# Comparing minibinder variants against antibiotic biosynthesis monooxygenase

The target is antibiotic biosynthesis monooxygenase from Actinomycetes.

Target sequence: MSTIELNGTLICKDVSDVSSVERFLPKHVELSRDEPGCLRFEVTQSDDPLVWNVSEQSTDQASFDSHQARVKASEWGHATSHIPCDYTIARPEEAEMVDYHRQSPSGSPGRDSDGGIH

Starting binder sequence: SEFERAKAELRALFEELVRKTGSGKVRRFFERTMRHFDEQPPTAEFLRIARRFVPWIRRQLRKLDQ

Every structure and every change in binding described here is computed, not measured.

## Trial 1

With leucine in place of Phe37, in helix 2, does the binder attach to the target better than before?

Prediction: No, it is expected to attach less well. Phe37 rests against the target's Val15, and with leucine the binder cannot be placed reliably. Leucine is also hydrophobic, so the ring's size or shape probably matters. The starting design remains the parent sequence.

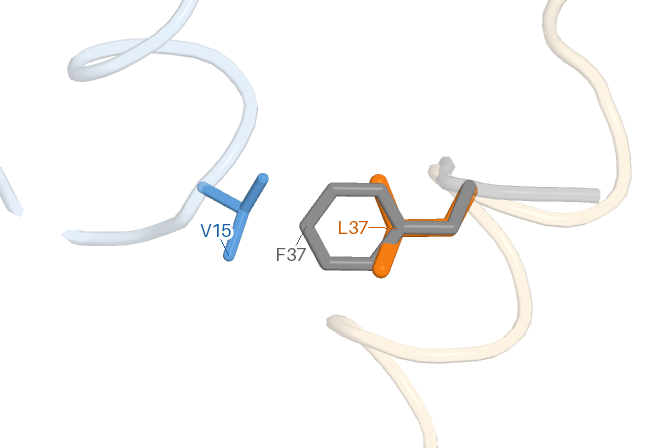
Leucine in place of Phe37 near target Val15, with the old side chain gray, the new one orange and the target blue. The close-ups each come from a single predicted structure, whose polar contacts are dashed; the text follows the consensus of the predictions, so the two can differ.

## Trial 2

True or false: with aspartate in place of Phe53, in helix 3, the binder holds the target less tightly than the parent sequence does.

Prediction: True, modelled binding is weaker, and the edit is dropped. Phe53 covers a nonpolar patch formed by the target's Val15, Pro49 and Leu50. The variant has no dependable bound arrangement, plausibly because a short, charged side chain is costly to bury there.

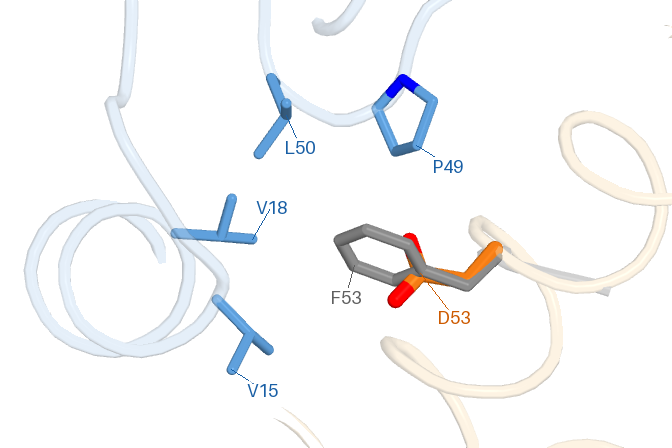
Aspartate in place of Phe53, overlaid on the earlier design's pose, with target Val15, Val18, Pro49 and Leu50.

## Trial 3

Would tyrosine in place of Trp56, in the binder's helix 3, be worth keeping for binding purposes?

Prediction: Not especially; computed binding barely changes, so Trp56 stays. Either ring lies against Asp48 and Pro49 in a target loop, suggesting that either aromatic face serves.

Elsewhere, the binder's Glu45 gains a hydrogen bond to target Ser19, while its Phe46 and Ile49 meet target Ser19 and Val18, respectively. The binder's Thr33 leaves target Val15, and its His36 loses a hydrogen bond to Ser19.

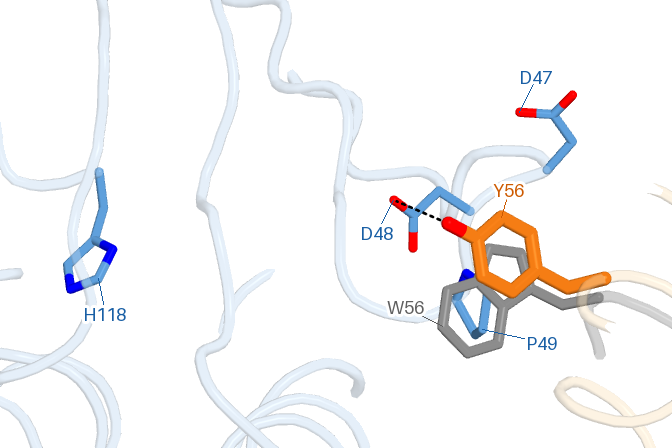
Tyrosine in place of Trp56, with target Asp47, Asp48, Pro49 and His118.

## Trial 4

Does alanine in place of Leu64, near the end of the binder's helix 3, compromise recognition of the target?

Prediction: No, recognition is predicted to improve, and Ala64 enters the parent sequence. Neither residue keeps a steady contact with the target, and the binder's Arg52 loses its salt bridge to target Glu22. The contacts do not explain the gain.

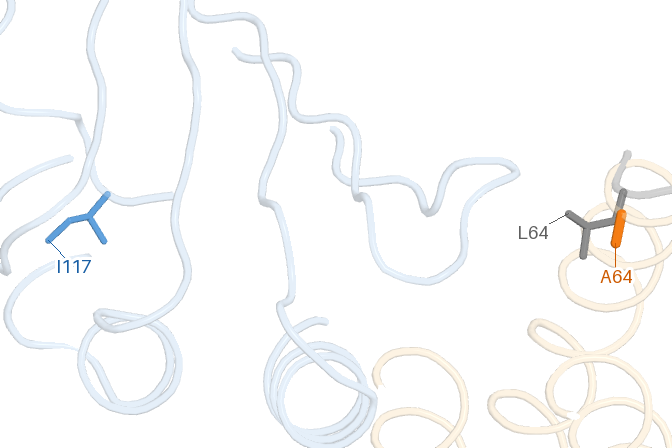
Alanine in place of Leu64, with target Ile117.

## Trial 5

Does the binder attach better with tyrosine in place of Glu45, in its helix 3?

Prediction: No, it is expected to attach far less well, and the edit is set aside. Glu45 only grazes Ser19, Glu22 and Arg23 on a target helix, and the variant yields no trustworthy complex. With so little contact to lose, the likelier problem is fitting a bulky, rigid ring there.

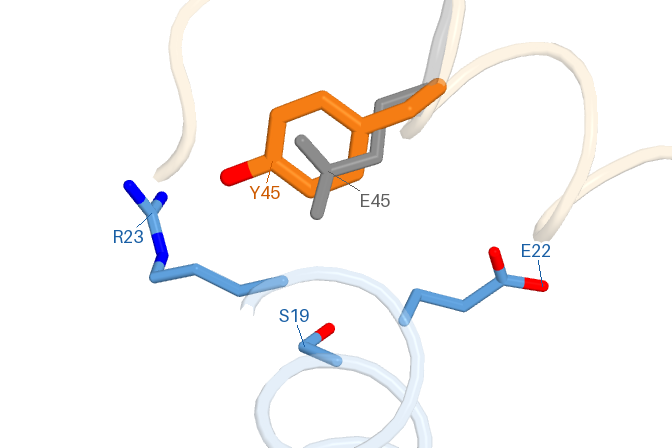
Tyrosine in place of Glu45, overlaid on the earlier design's pose, with target Ser19, Glu22 and Arg23.

## Trial 6

True or false: tryptophan in place of Phe29, in the binder's helix 2, gives looser binding than the parent sequence.

Prediction: True, computed binding is much looser, so Phe29 stays. Its ring sits against the target's Leu50, a natural hydrophobic partner. With tryptophan the binder's position becomes uncertain, perhaps because this spot tolerates little extra bulk or polarity.

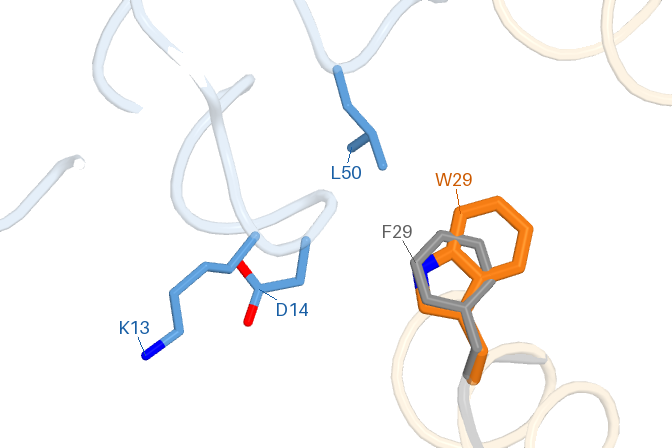
Tryptophan in place of Phe29, with target Lys13, Asp14 and Leu50.

## Trial 7

If the binder had asparagine in place of Arg48, in helix 3, would the edit be worth keeping?

Prediction: Not especially; predicted binding hardly moves, and the parent sequence stands. Arg48 forms a salt bridge with the target's Glu22, whereas the shorter, neutral asparagine makes no lasting contact. The bridge seems to add little, as is common for charge pairs exposed to water.

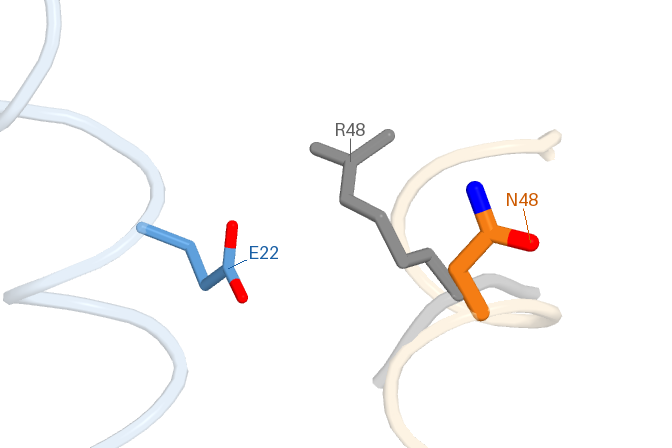
Asparagine in place of Arg48, with target Glu22.

## Trial 8

Does methionine in place of the binder's Trp56 compromise recognition of the target?

Prediction: Yes, modelled recognition suffers badly, and Trp56 is retained. Tryptophan leans on the target's Asp48 and Pro49, but no convincing binding mode emerges with methionine. Since tyrosine is tolerated, this loop appears to favor a flat aromatic ring, a frequent partner for proline, over a flexible chain.

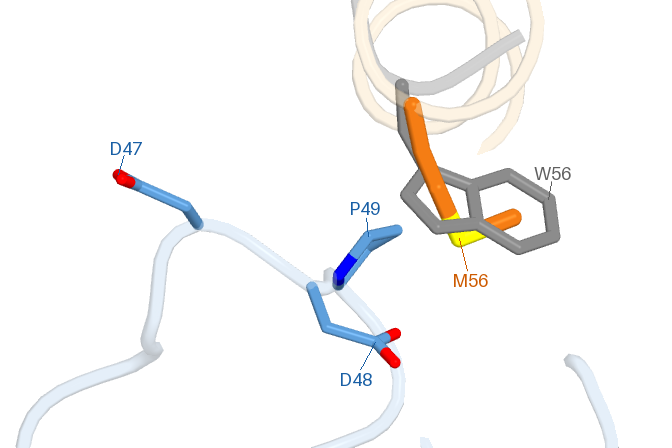
Methionine in place of Trp56, with target Asp47, Asp48 and Pro49.

## Trial 9

With phenylalanine in place of His36, in helix 2, does the binder attach better than before?

Prediction: Yes, it is expected to attach far better, and Phe36 joins Ala64 in the parent sequence. His36 touches the target's Val15 and Ser16 and hydrogen-bonds to its Ser19. Phenylalanine gives up that bond and lies against the same residues, while the binder's Arg59 settles against target Asp47. A nonpolar ring covering this target helix seems to be worth more than the hydrogen bond.

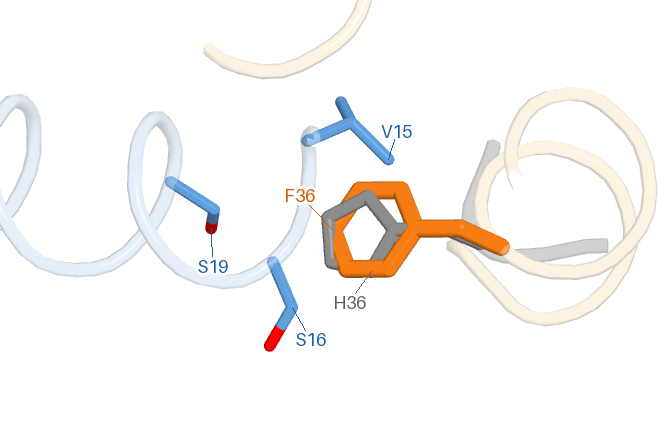
Phenylalanine in place of His36, with target Val15, Ser16 and Ser19.

## Trial 10

True or false: with asparagine in place of Arg59, in helix 3, the binder holds less tightly than the parent sequence.

Prediction: False; computed binding is roughly equal, and the edit is not carried forward. Arg59 lies along the target's Asp47 and hydrogen-bonds to its backbone. Asparagine has no stable target contact, which suggests these interactions are dispensable.

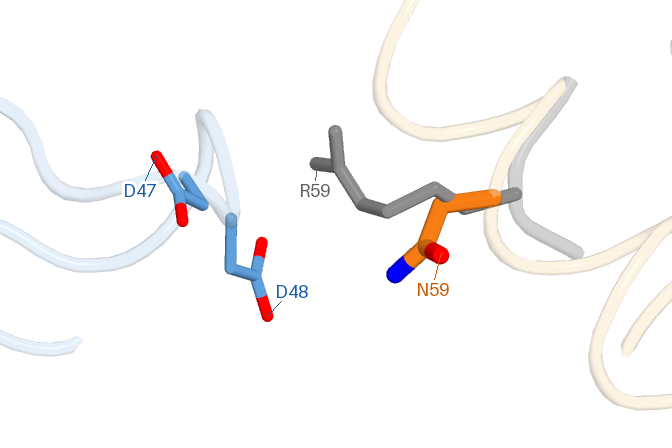
Asparagine in place of Arg59, with target Asp47 and Asp48.

## Trial 11

Would glutamate in place of Arg27, in the binder's helix 2, be worth adopting?

Prediction: Not especially; modelled binding barely changes, so Arg27 stays. Neither side chain engages the target consistently, which is probably why even a reversal of charge makes so little difference.

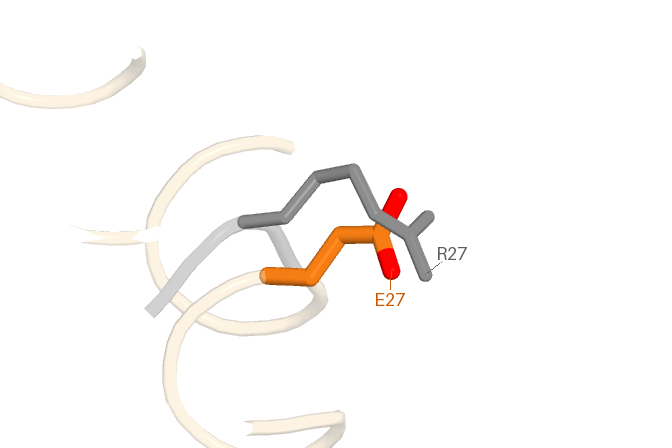
Glutamate in place of Arg27, with no target residue close enough to draw.

## Trial 12

Does tyrosine in place of the binder's Phe29 compromise recognition of the target?

Prediction: Yes, predicted recognition falls sharply, and the edit is discarded. Phe29 contacts the target's Leu50, while the variant finds no reliable placement. Tyrosine adds only a hydroxyl group, so this result and the one for tryptophan point to a snug, nonpolar site.

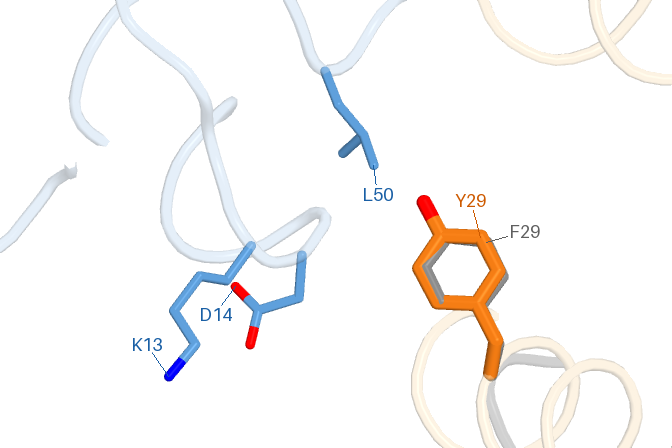
Tyrosine in place of Phe29, with target Lys13, Asp14 and Leu50.

## Trial 13

Does the binder attach better with leucine in place of its Phe36?

Prediction: No, it is expected to attach far less well, so Phe36 remains. The ring spans the target's Val15, Ser16 and Ser19, whereas leucine meets Asp14 and Val15. A branched side chain apparently cannot cover the helix as the ring does.

The binder's Thr33 also loses target Val15. Its Glu45 gains a hydrogen bond to target Ser19 and contact with target Arg23, and its Phe46 reaches Ser19, but these additions do not compensate.

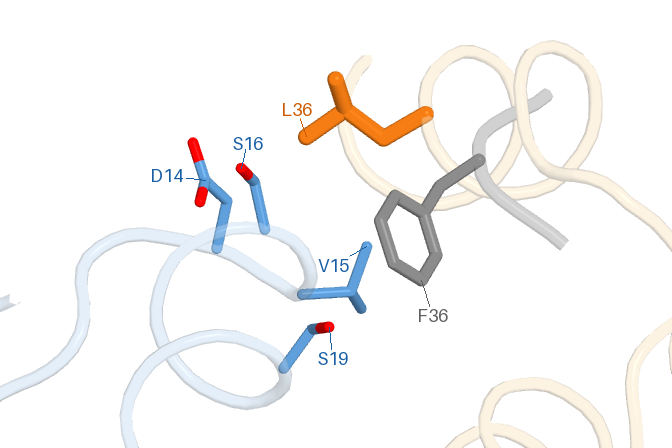
Leucine in place of Phe36, with target Asp14, Val15, Ser16 and Ser19.

## Trial 14

True or false: glycine in place of the binder's Arg59 gives weaker binding than the parent sequence.

Prediction: False; modelled binding is about equal, and the parent sequence is unchanged. Glycine has no side chain and loses both the packing and the backbone hydrogen bond at the target's Asp47. As with asparagine, the inference is that these contribute little.

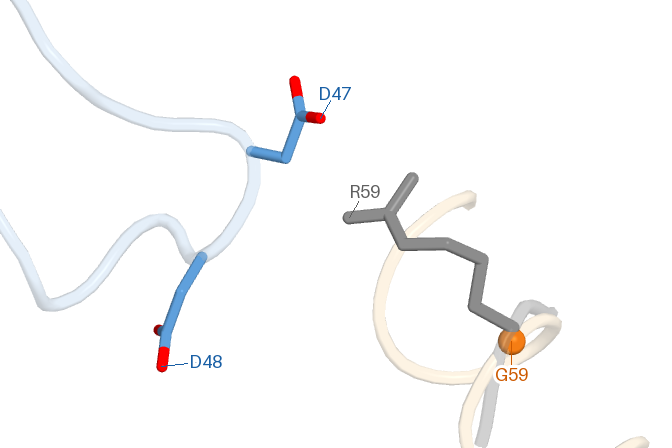
Glycine in place of Arg59, with target Asp47 and Asp48.

## Trial 15

Now that the binder carries Phe36 and Ala64, would aspartate in place of Phe53 be worth keeping?

Prediction: No, computed binding declines steeply, and Phe53 stays. Without the ring over the target's Val15, Pro49 and Leu50, the complex again cannot be modelled with confidence. Gains elsewhere do not appear to offset putting a charge on this hydrophobic patch.

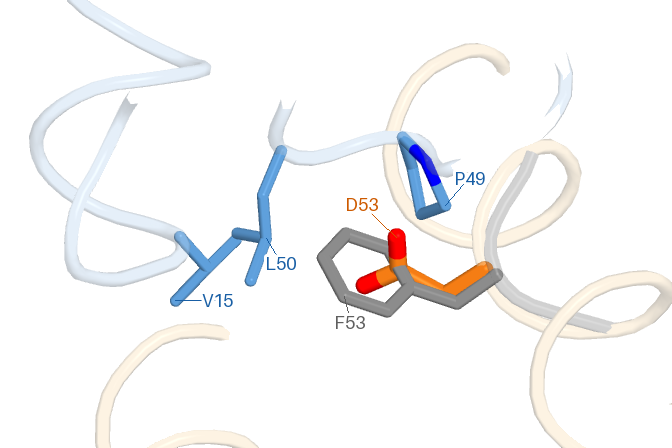
Aspartate in place of Phe53, overlaid on the earlier design's pose, with target Val15, Pro49 and Leu50.

## Trial 16

Does methionine in place of the binder's Glu45 compromise recognition of the target?

Prediction: No, recognition is predicted to improve, and Met45 enters the parent sequence. At this stage Glu45 forms a salt bridge with the target's Arg23. Methionine instead lies along target Glu22 and Arg23, and the binder's Ile49 gains contact with target Val18. A flexible nonpolar chain may fit against the carbon stems of those charged residues in a way that rigid tyrosine, tried on an earlier parent sequence, cannot.

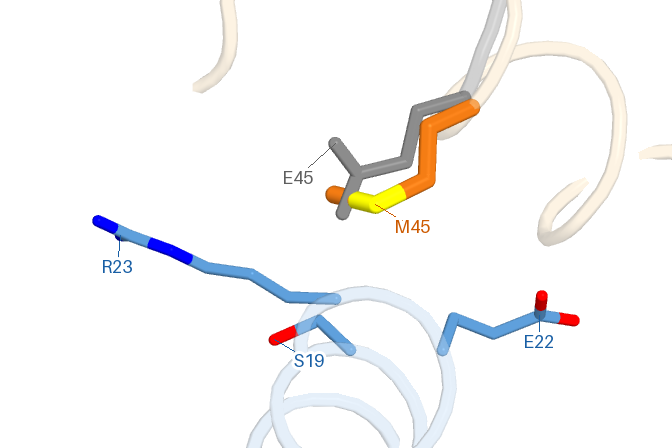
Methionine in place of Glu45, with the old binder overlaid on the new pose beside target Ser19, Glu22 and Arg23.

## Trial 17

With Phe36, Met45 and Ala64 present, does tyrosine in place of Trp56 make the binder attach better?

Prediction: No, it is expected to attach about as before, so Trp56 is kept. Tyrosine again preserves contact with the target's Asp48 and Pro49, supporting the idea that an aromatic face is what counts. The binder's Arg52 loses a hydrogen bond to the backbone of target Ser46 at no evident cost.

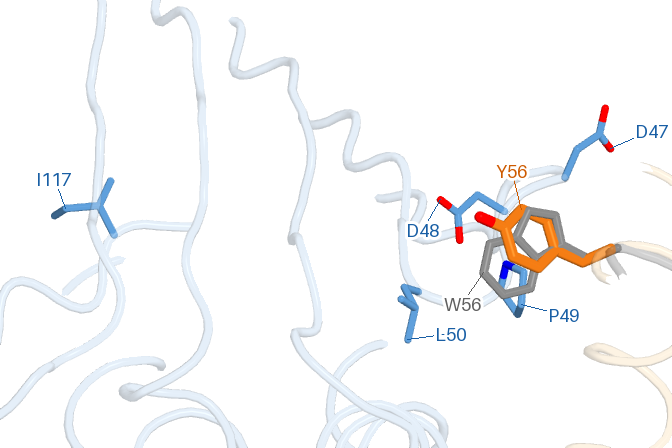
Tyrosine in place of Trp56, with target Asp47, Asp48, Pro49, Leu50 and Ile117.

## Trial 18

True or false: with tyrosine in place of Ile49, in helix 3, the binder holds less tightly than the parent sequence.

Prediction: True, predicted binding is far weaker, and Ile49 stays. Isoleucine nestles against Val18, Ser19 and Glu22 on the target helix. The variant has no well-defined bound position, possibly because the longer ring crowds the helices apart.

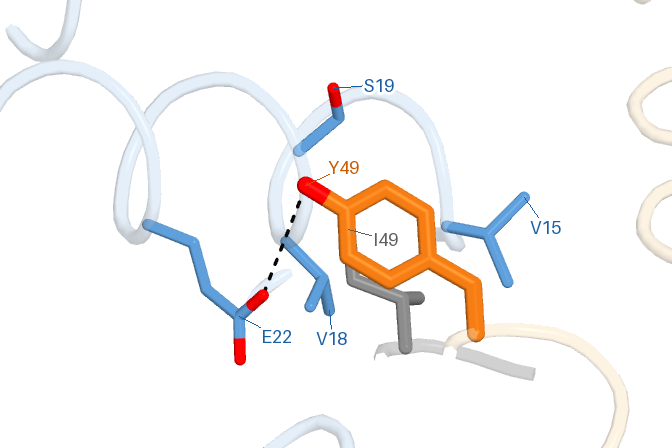
Tyrosine in place of Ile49, with target Val15, Val18, Ser19 and Glu22.

## What this target wants from a binder

The best-ranked design has phenylalanine in place of His36, methionine in place of Glu45 and alanine in place of Leu64. Its predicted binding is far better than the starting design's, and its interface is modelled with confidence.

Final binder sequence: SEFERAKAELRALFEELVRKTGSGKVRRFFERTMRFFDEQPPTAMFLRIARRFVPWIRRQLRKADQ

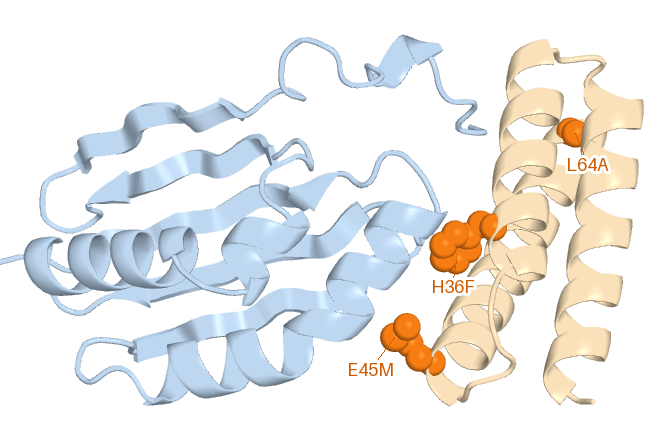
The whole final complex, with the target pale blue, the binder pale orange, and the binder's Phe36, Met45 and Ala64 side chains as orange spheres.

The predictions favor well-fitted aromatic rings over the target's Val15 and its Pro49–Leu50 loop. On the binder's helix 2, that means Phe29 against target Leu50, Phe36 across target Val15, Ser16 and Ser19, and Phe37 against Val15. On helix 3, it means Phe53 bridging target Val15 and the loop, and tryptophan or tyrosine at position 56 against target Asp48 and Pro49.

Along the target helix from Val18 to Arg23, they favor the binder's slimmer, nonpolar Met45 and Ile49. They also favor alanine at binder position 64, for reasons the contacts leave open. The binder's Arg27, Arg48 and Arg59 can each be replaced with little predicted effect.

In the binder, the predictions argue against aspartate at position 53, leucine at 36 or 37, methionine at 56, tyrosine or tryptophan at 29, and tyrosine at 45 or 49. Overall, they favor closely matched nonpolar surfaces over the individual salt bridges and hydrogen bonds tested.